# Designing a minibinder around Y68 of a STAS/SEC14 domain

Y68 stands out on one helix of this target, a STAS/SEC14 domain-containing protein from Acidobacteriota. Its ring offers a broad nonpolar surface tipped with a hydroxyl. The same helix carries the hydrophobic L69 and L72 and the charged D73 and R76.

Target sequence: MGSGSSPYELILESRGDYLYARVTAEKIDPRSATEYLQRIAAACSKENIGKVLIDRRIPMMMSDADNYLLILDMTRFLGHKKIAFVNPFDEINAKMDLSEVMSRNRNAPYRVFKTEEAAVRWLEDDDSIDHDLHSSDA

Starting binder: EEEELRELFRSYSPRALRALLLTGLKVVASEESTAEHRERAAIAIRALYKVGRQRGDISARFVSIARDFTRGWAGARTQEQARVVARRMLRRMQ

Co-folded model of the target and the binder:
Amino acid sequence: MGSGSSPYELILESRGDYLYARVTAEKIDPRSATEYLQRIAAACSKENIGKVLIDRRIPMMMSDADNYLLILDMTRFLGHKKIAFVNPFDEINAKMDLSEVMSRNRNAPYRVFKTEEAAVRWLEDDDSIDHDLHSSDA
Amino acid sequence: EEEELRELFRSYSPRALRALLLTGLKVVASEESTAEHRERAAIAIRALYKVGRQRGDISARFVSIARDFTRGWAGARTQEQARVVARRMLRRMQ
Repeated sequence: MGSGSSPYELILESRGDYLYARVTAEKIDPRSATEYLQRIAAACSKENIGKVLIDRRIPMMMSDADNYLLILDMTRFLGHKKIAFVNPFDEINAKMDLSEVMSRNRNAPYRVFKTEEAAVRWLEDDDSIDHDLHSSDA
Repeated sequence: EEEELRELFRSYSPRALRALLLTGLKVVASEESTAEHRERAAIAIRALYKVGRQRGDISARFVSIARDFTRGWAGARTQEQARVVARRMLRRMQ
């Protein structure tokens, strides 16, 4: 029985074409990560929104294990939605072999960006190429 | 859950599938993982085995590791035994 405080703060904001979600914590465990994704998925269903920007304000490095569980949760809860993570700790993400490999796969369940501006551009730009089913050889 | 993962994995490159197998084994091996998360990783690894055995571009080594993990997981009676199985498979991927 530790403290009764919430392990994270989640702020949700409908921005028309996409849902903005900000997750803030000093650190987060995998169970809490699953929980906030479920809450985001519920909000997307309620608002009938297919695009999500997840502004992750958690300075702790996202390990390959965390990333793996995220992929499983994204597949189950967020299905075919277009999902951008914003992580201002970008050099931390560059150490994650799984995230790097998945970002080169067109069927990856999410993509990671250093800034919100880059994420929004991708979320909006992909509307014109959402019929692009061929994989890039690059 | 398993069927959804198999459908997703069928379109993944061999490199992506290998990364998923490696990372799934790390989740099972980690002391920080919950029993529930280990079970979910094990389900994902079973999906990787089933997809990998159907694809001609996936190495026999990948398939045997995923299969042997799945068998060892089924026989594990404790979290520590499950972690031992996963660590053994990680050494084989090296």

The 94-residue binder met this site with three helices and also reached the target's L98 to N107 stretch. Each step tested mutations on the parent sequence, the best design up to that point. All structures were models, and every outcome was a prediction drawn from them, with nothing measured.

## Step 1: E1M

The binder's first residue, E1, formed a salt bridge with target R76. Replacing it with methionine gave a predicted loss. M1 only grazed R76, and binder R40 lost contact with target L72. Removing the charge pair probably loosened this end of the interface.

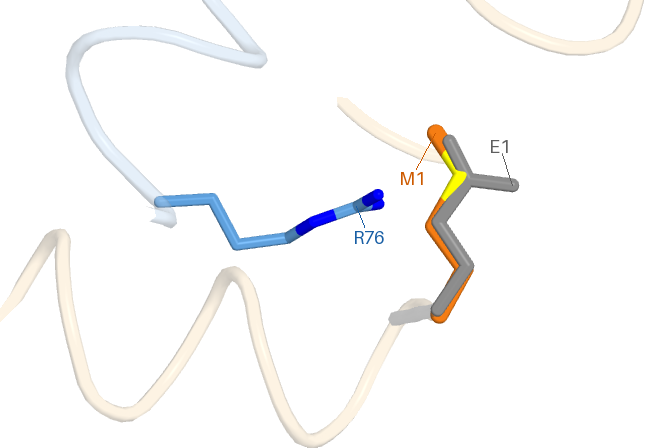
E1M near target R76, with the old binder overlaid on the new pose, the old side chain gray, the new one orange and target residues blue. These views use one predicted model apiece and draw its polar contacts as dashes; the description keeps to bonds found in a majority of the models.

## Step 2: E4D

E4, in the binder's first helix, lightly brushed target R76. Shortening it to aspartate made no appreciable predicted difference, so E4 stayed. D4 was just within reach of target T75. Neither acid seemed to contribute much in this pose.

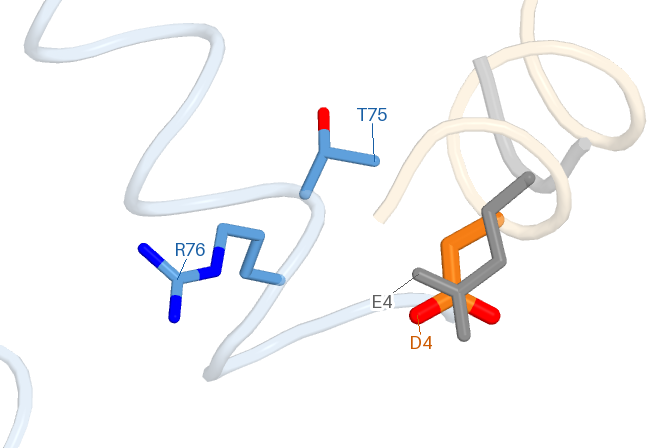
E4D beside target T75 and R76.

## Step 3: E1Q and A16L

This step changed E1, the partner of target R76, and A16 in binder helix 2, which skimmed target V101, M102 and N105. The calculation disfavored the pair. L16 rested against all three residues, but Q1 made no salt bridge. That echoed E1M, although the leucine's own effect could not be separated.

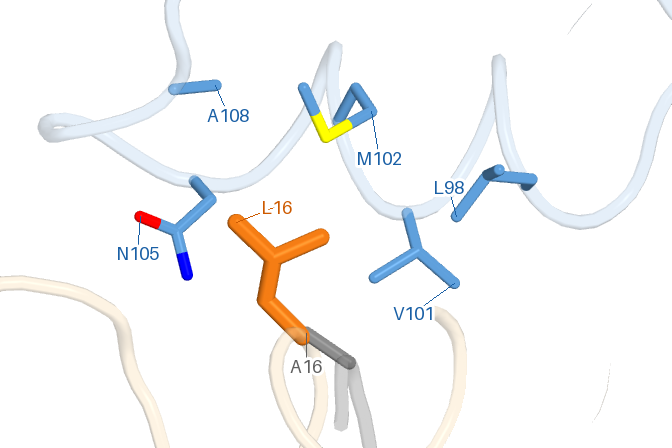
A16L among target L98, V101, M102, N105 and A108.

## Step 4: A44P

A44, in binder helix 3, lay against target L72. Proline was predicted to stabilize the complex and joined the parent sequence. P44 touched both Y68 and L72, and the binder settled into an adjusted position where E4 formed a salt bridge with target R76. Proline often strains a helix, but here its compact ring may have suited the hydrophobic surface.

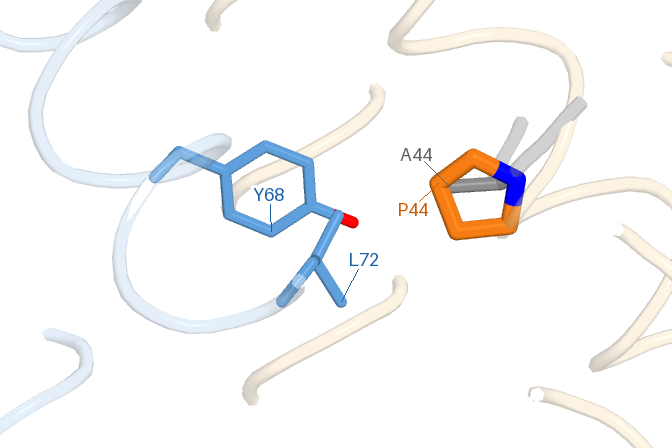
A44P next to target Y68 and L72.

## Step 5: G24L

Binder G24, in helix 2, made only glancing contact with target Y68. Leucine brought a large predicted loss. No reliable binding arrangement emerged, suggesting that there was little room for a side chain here.

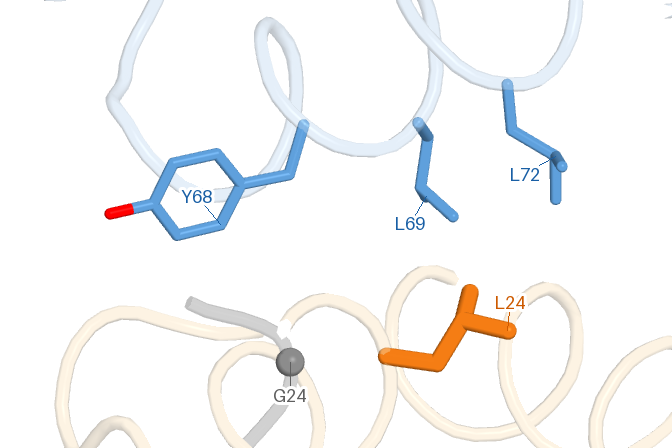
G24L with target Y68, L69 and L72.

## Step 6: E4R and P44L

Binder E4 now paired with target R76, while P44 sat against Y68 and L72. Together, the mutations were strongly disfavored. The model could not place the binder with confidence. Arginine might have repelled R76, and leucine might have crowded the target helix, but neither was tested alone.

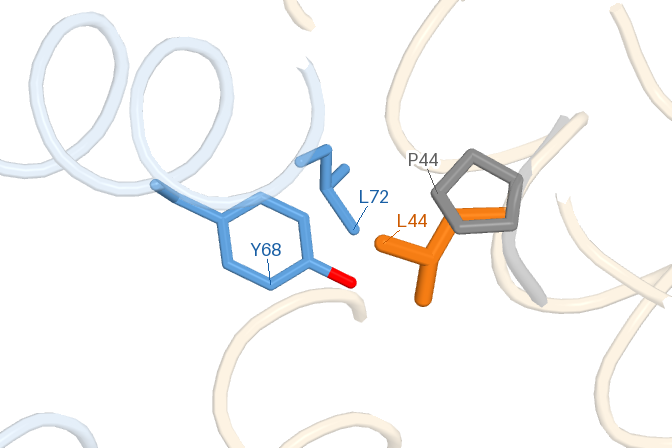
P44L by target Y68 and L72, with the variant overlaid on the earlier pose.

## Step 7: L8P and A16Y

L8, in binder helix 1, leaned on target T75 and R76, and A16 touched target M102. The result was a large predicted gain, and both mutations were carried forward. P8 kept the T75 contact, which binder L5 also regained, while Y16 reached target A108, P109 and Y110. An aromatic ring plausibly suited that loop's nonpolar surfaces, though this step could not divide the credit.

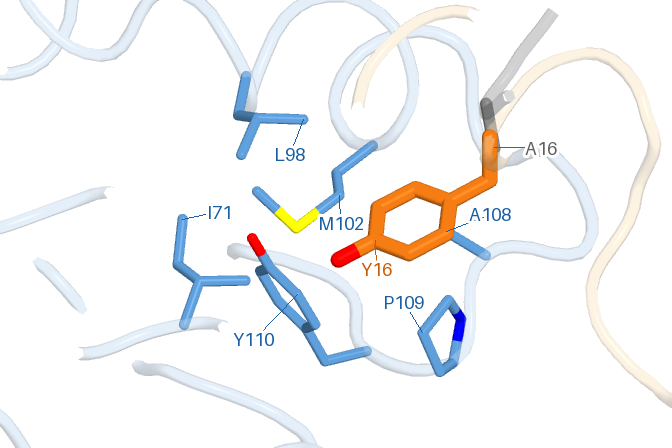
A16Y with target I71, L98, M102, A108, P109 and Y110.

## Step 8: A41R and P44S

In binder helix 3, A41 and P44 both contacted target Y68, and P44 also met L72. The double mutation was predicted to destabilize the complex severely. It yielded no dependable pose. Either a long charged side chain or a small polar one could have spoiled this hydrophobic contact.

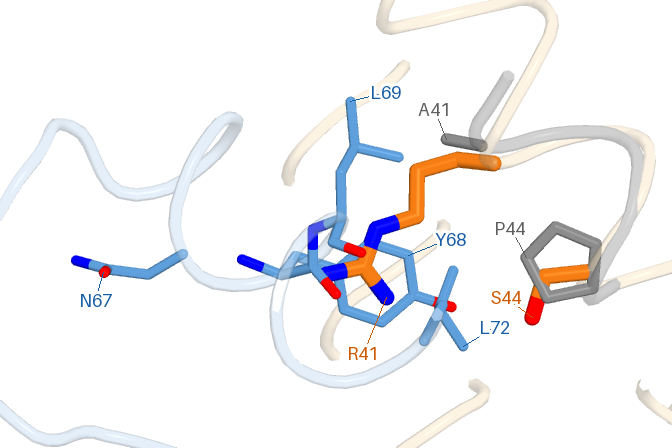
A41R and P44S near target N67, Y68, L69 and L72, with the variant overlaid on the earlier pose.

## Step 9: H37Y

Binder H37, in helix 3, touched target A65 and hydrogen-bonded to D66. The calculation strongly disfavored tyrosine. Yet Y37 kept both interactions and added packing against D66 and L69, so the contacts did not explain the result.

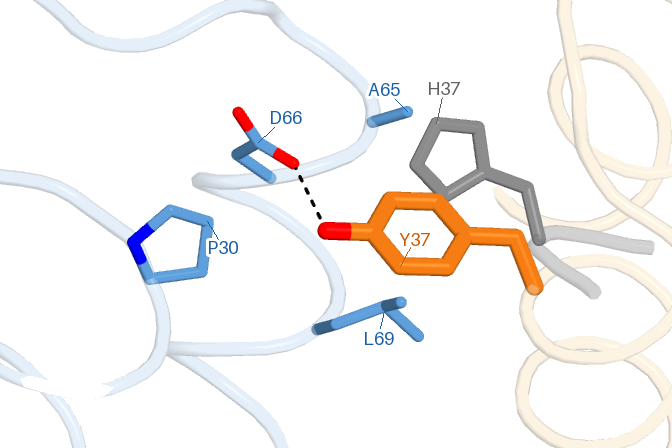
H37Y among target P30, A65, D66 and L69.

## Step 10: A19F

A19, in binder helix 2, only just reached target L98 and V101. Phenylalanine produced a predicted gain and entered the parent sequence. F19 nestled against target I71, D97 and R106, probably filling space that alanine had left open. Nearby, binder S13 and R15 gained hydrogen bonds to the backbones of target N107 and N105, respectively.

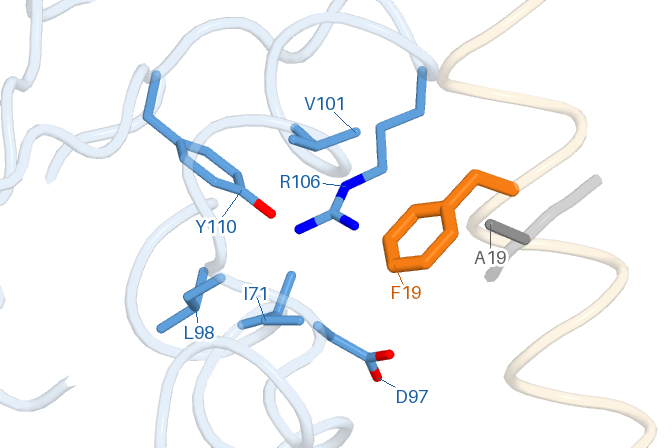
A19F with target I71, D97, L98, V101, R106 and Y110.

## Step 11: G24D

Binder G24 still lay at the edge of target Y68. Aspartate was predicted to destabilize the complex sharply. D24 formed a salt bridge with target R76, but in a different binding arrangement. As with leucine, the likely problem was that the parent's pose had no space for the side chain.

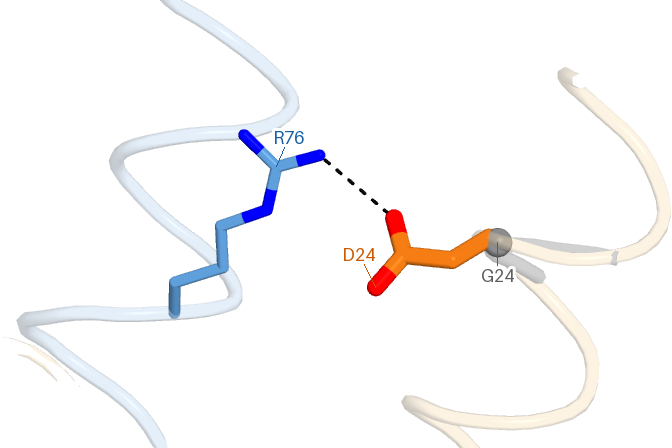
G24D and target R76, with the old binder overlaid on the new pose.

## Step 12: T23A

T23, in binder helix 2, rested on target Y68. With alanine the prediction was essentially unchanged, and T23 was retained. A23 still touched the tyrosine, implying that threonine's hydroxyl and extra methyl added little.

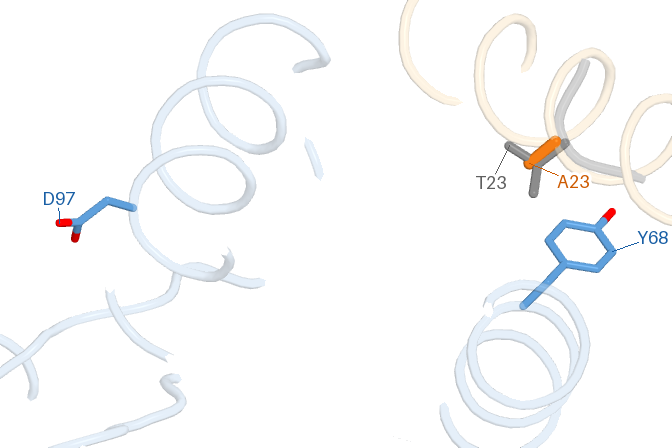
T23A beside target Y68 and D97.

## Step 13: Y16I and V27W

Binder Y16 contacted target R106, A108, P109 and Y110 and shared a backbone hydrogen bond with R106. V27, further along helix 2, touched target A65 and Y68. A large predicted loss followed. W27 added target D64, but I16 met only N107 and A108, the binder moved, and the S13 and R15 hydrogen bonds disappeared. Lost aromatic reach or tryptophan's bulk could have been responsible.

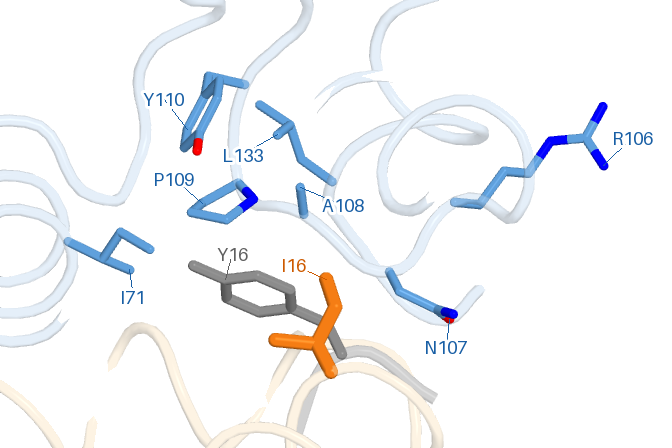
Y16I with target I71, R106, N107, A108, P109, Y110 and L133.

## Step 14: L5I

L5, in binder helix 1, lay across target T75 and R76. Its isomer isoleucine was strongly disfavored by the calculation. I5 touched the same residues, but binder R15 and Y16 lost their hydrogen bonds to target N105 and R106. Branching closer to the backbone may have nudged the helix, though the local contacts offered no explanation.

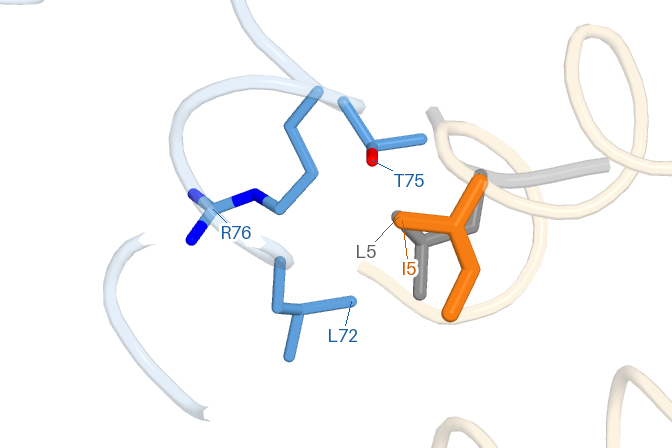
L5I next to target L72, T75 and R76.

## Step 15: L20A and R40K

The backbone of binder L20 hydrogen-bonded to target Y68. R40, in helix 3, touched target L69 and formed a salt bridge with D73, despite the nearby positive R76. These mutations led to a large predicted loss. A20 kept its hydrogen bond, but K40 missed D73, and the binder slid, costing E4, L5 and P8 contacts with target T75 or R76. Lysine's shorter reach or the missing leucine bulk may have allowed the slip.

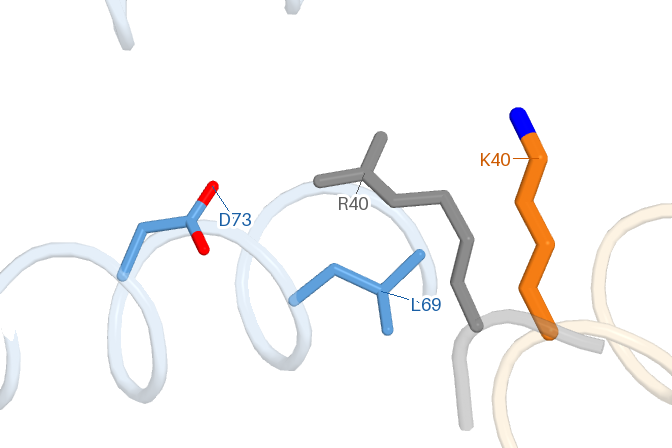
R40K near target L69 and D73.

## Step 16: Y16H

Binder Y16 spanned target R106 and the A108 to Y110 loop. Histidine was predicted to destabilize the complex greatly. H16 touched M102, A108 and P109 but no longer R106 or Y110, and the S13 and R15 hydrogen bonds were lost. The smaller, more polar ring apparently could not cover the same surface, supporting a role for tyrosine itself.

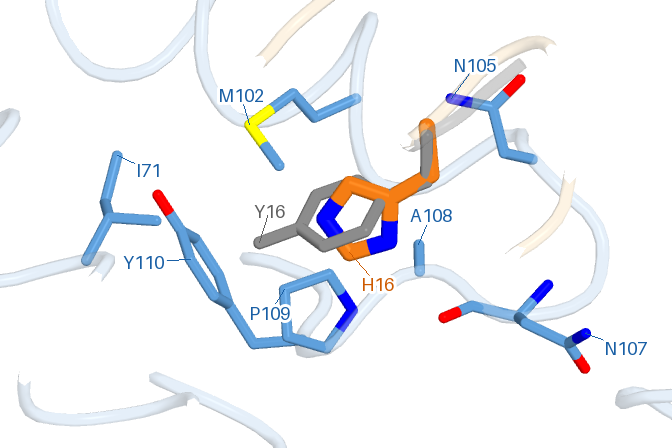
Y16H with target I71, M102, N105, N107, A108, P109 and Y110.

## Step 17: E2K

E2, at the binder's N-terminus, had no consistent contact with the target. Reversing its charge gave a large predicted loss. K2 found no partner either, yet the S13 and R15 hydrogen bonds vanished. Nothing at position 2 accounted for that distant change.

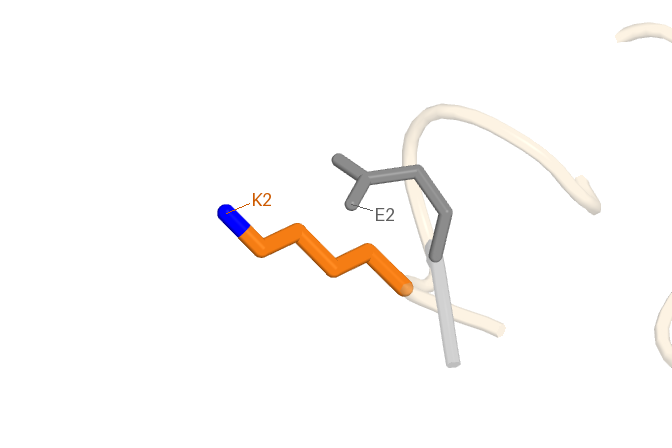
E2K, with the old binder overlaid on the new pose and no target residue close enough to draw.

## Step 18: E2D and R40H

Binder E2 sat clear of the target, while R40 touched target L69 and paired with D73. The calculation came out heavily against this combination. D2 stayed unengaged, H40 kept only L69, and the repositioned binder lost the S13 and R15 hydrogen bonds. The missing D73 salt bridge was a plausible cause, but E2K had shown that position 2 could also matter.

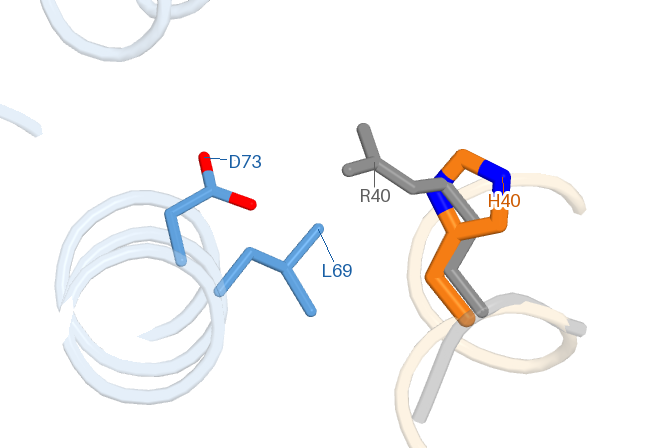
R40H beside target L69 and D73.

## The final design

The best design came from step 10 and carried L8P, A16Y, A19F and A44P. It showed a large predicted gain over the start, with a confidently modeled interface.

Final binder: EEEELREPFRSYSPRYLRFLLLTGLKVVASEESTAEHRERAAIPIRALYKVGRQRGDISARFVSIARDFTRGWAGARTQEQARVVARRMLRRMQ

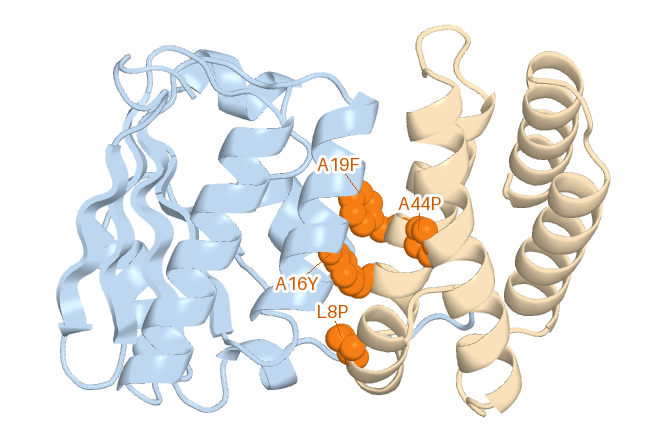
The final complex, with the target pale blue, the binder pale orange and the side chains that differ from the start as orange spheres.

## What this target wants

The predictions favored large aromatics on binder helix 2: tyrosine at 16 against target R106 and A108 to Y110, and phenylalanine at 19 against I71, D97 and R106. Neighboring S13 and R15 supplied hydrogen bonds to the target backbone, which many disfavored variants lost.

Around target Y68 and L72, they favored compact residues: glycine at 24, proline at 44, and either threonine or alanine at 23. Leucine at 5 and histidine at 37 beat the alternatives tried. With less certainty, because they were probed in pairs, the models supported P8 against target T75, a small A41 against Y68, E4 opposite R76 and R40 opposite D73.

The calculations argued against adding bulk at 24, shrinking the ring at 16, or removing the charge at 1 or 2. Extra contacts alone did not guarantee a predicted gain, and the favored designs held the Y68 helix and the A108 to Y110 loop at once.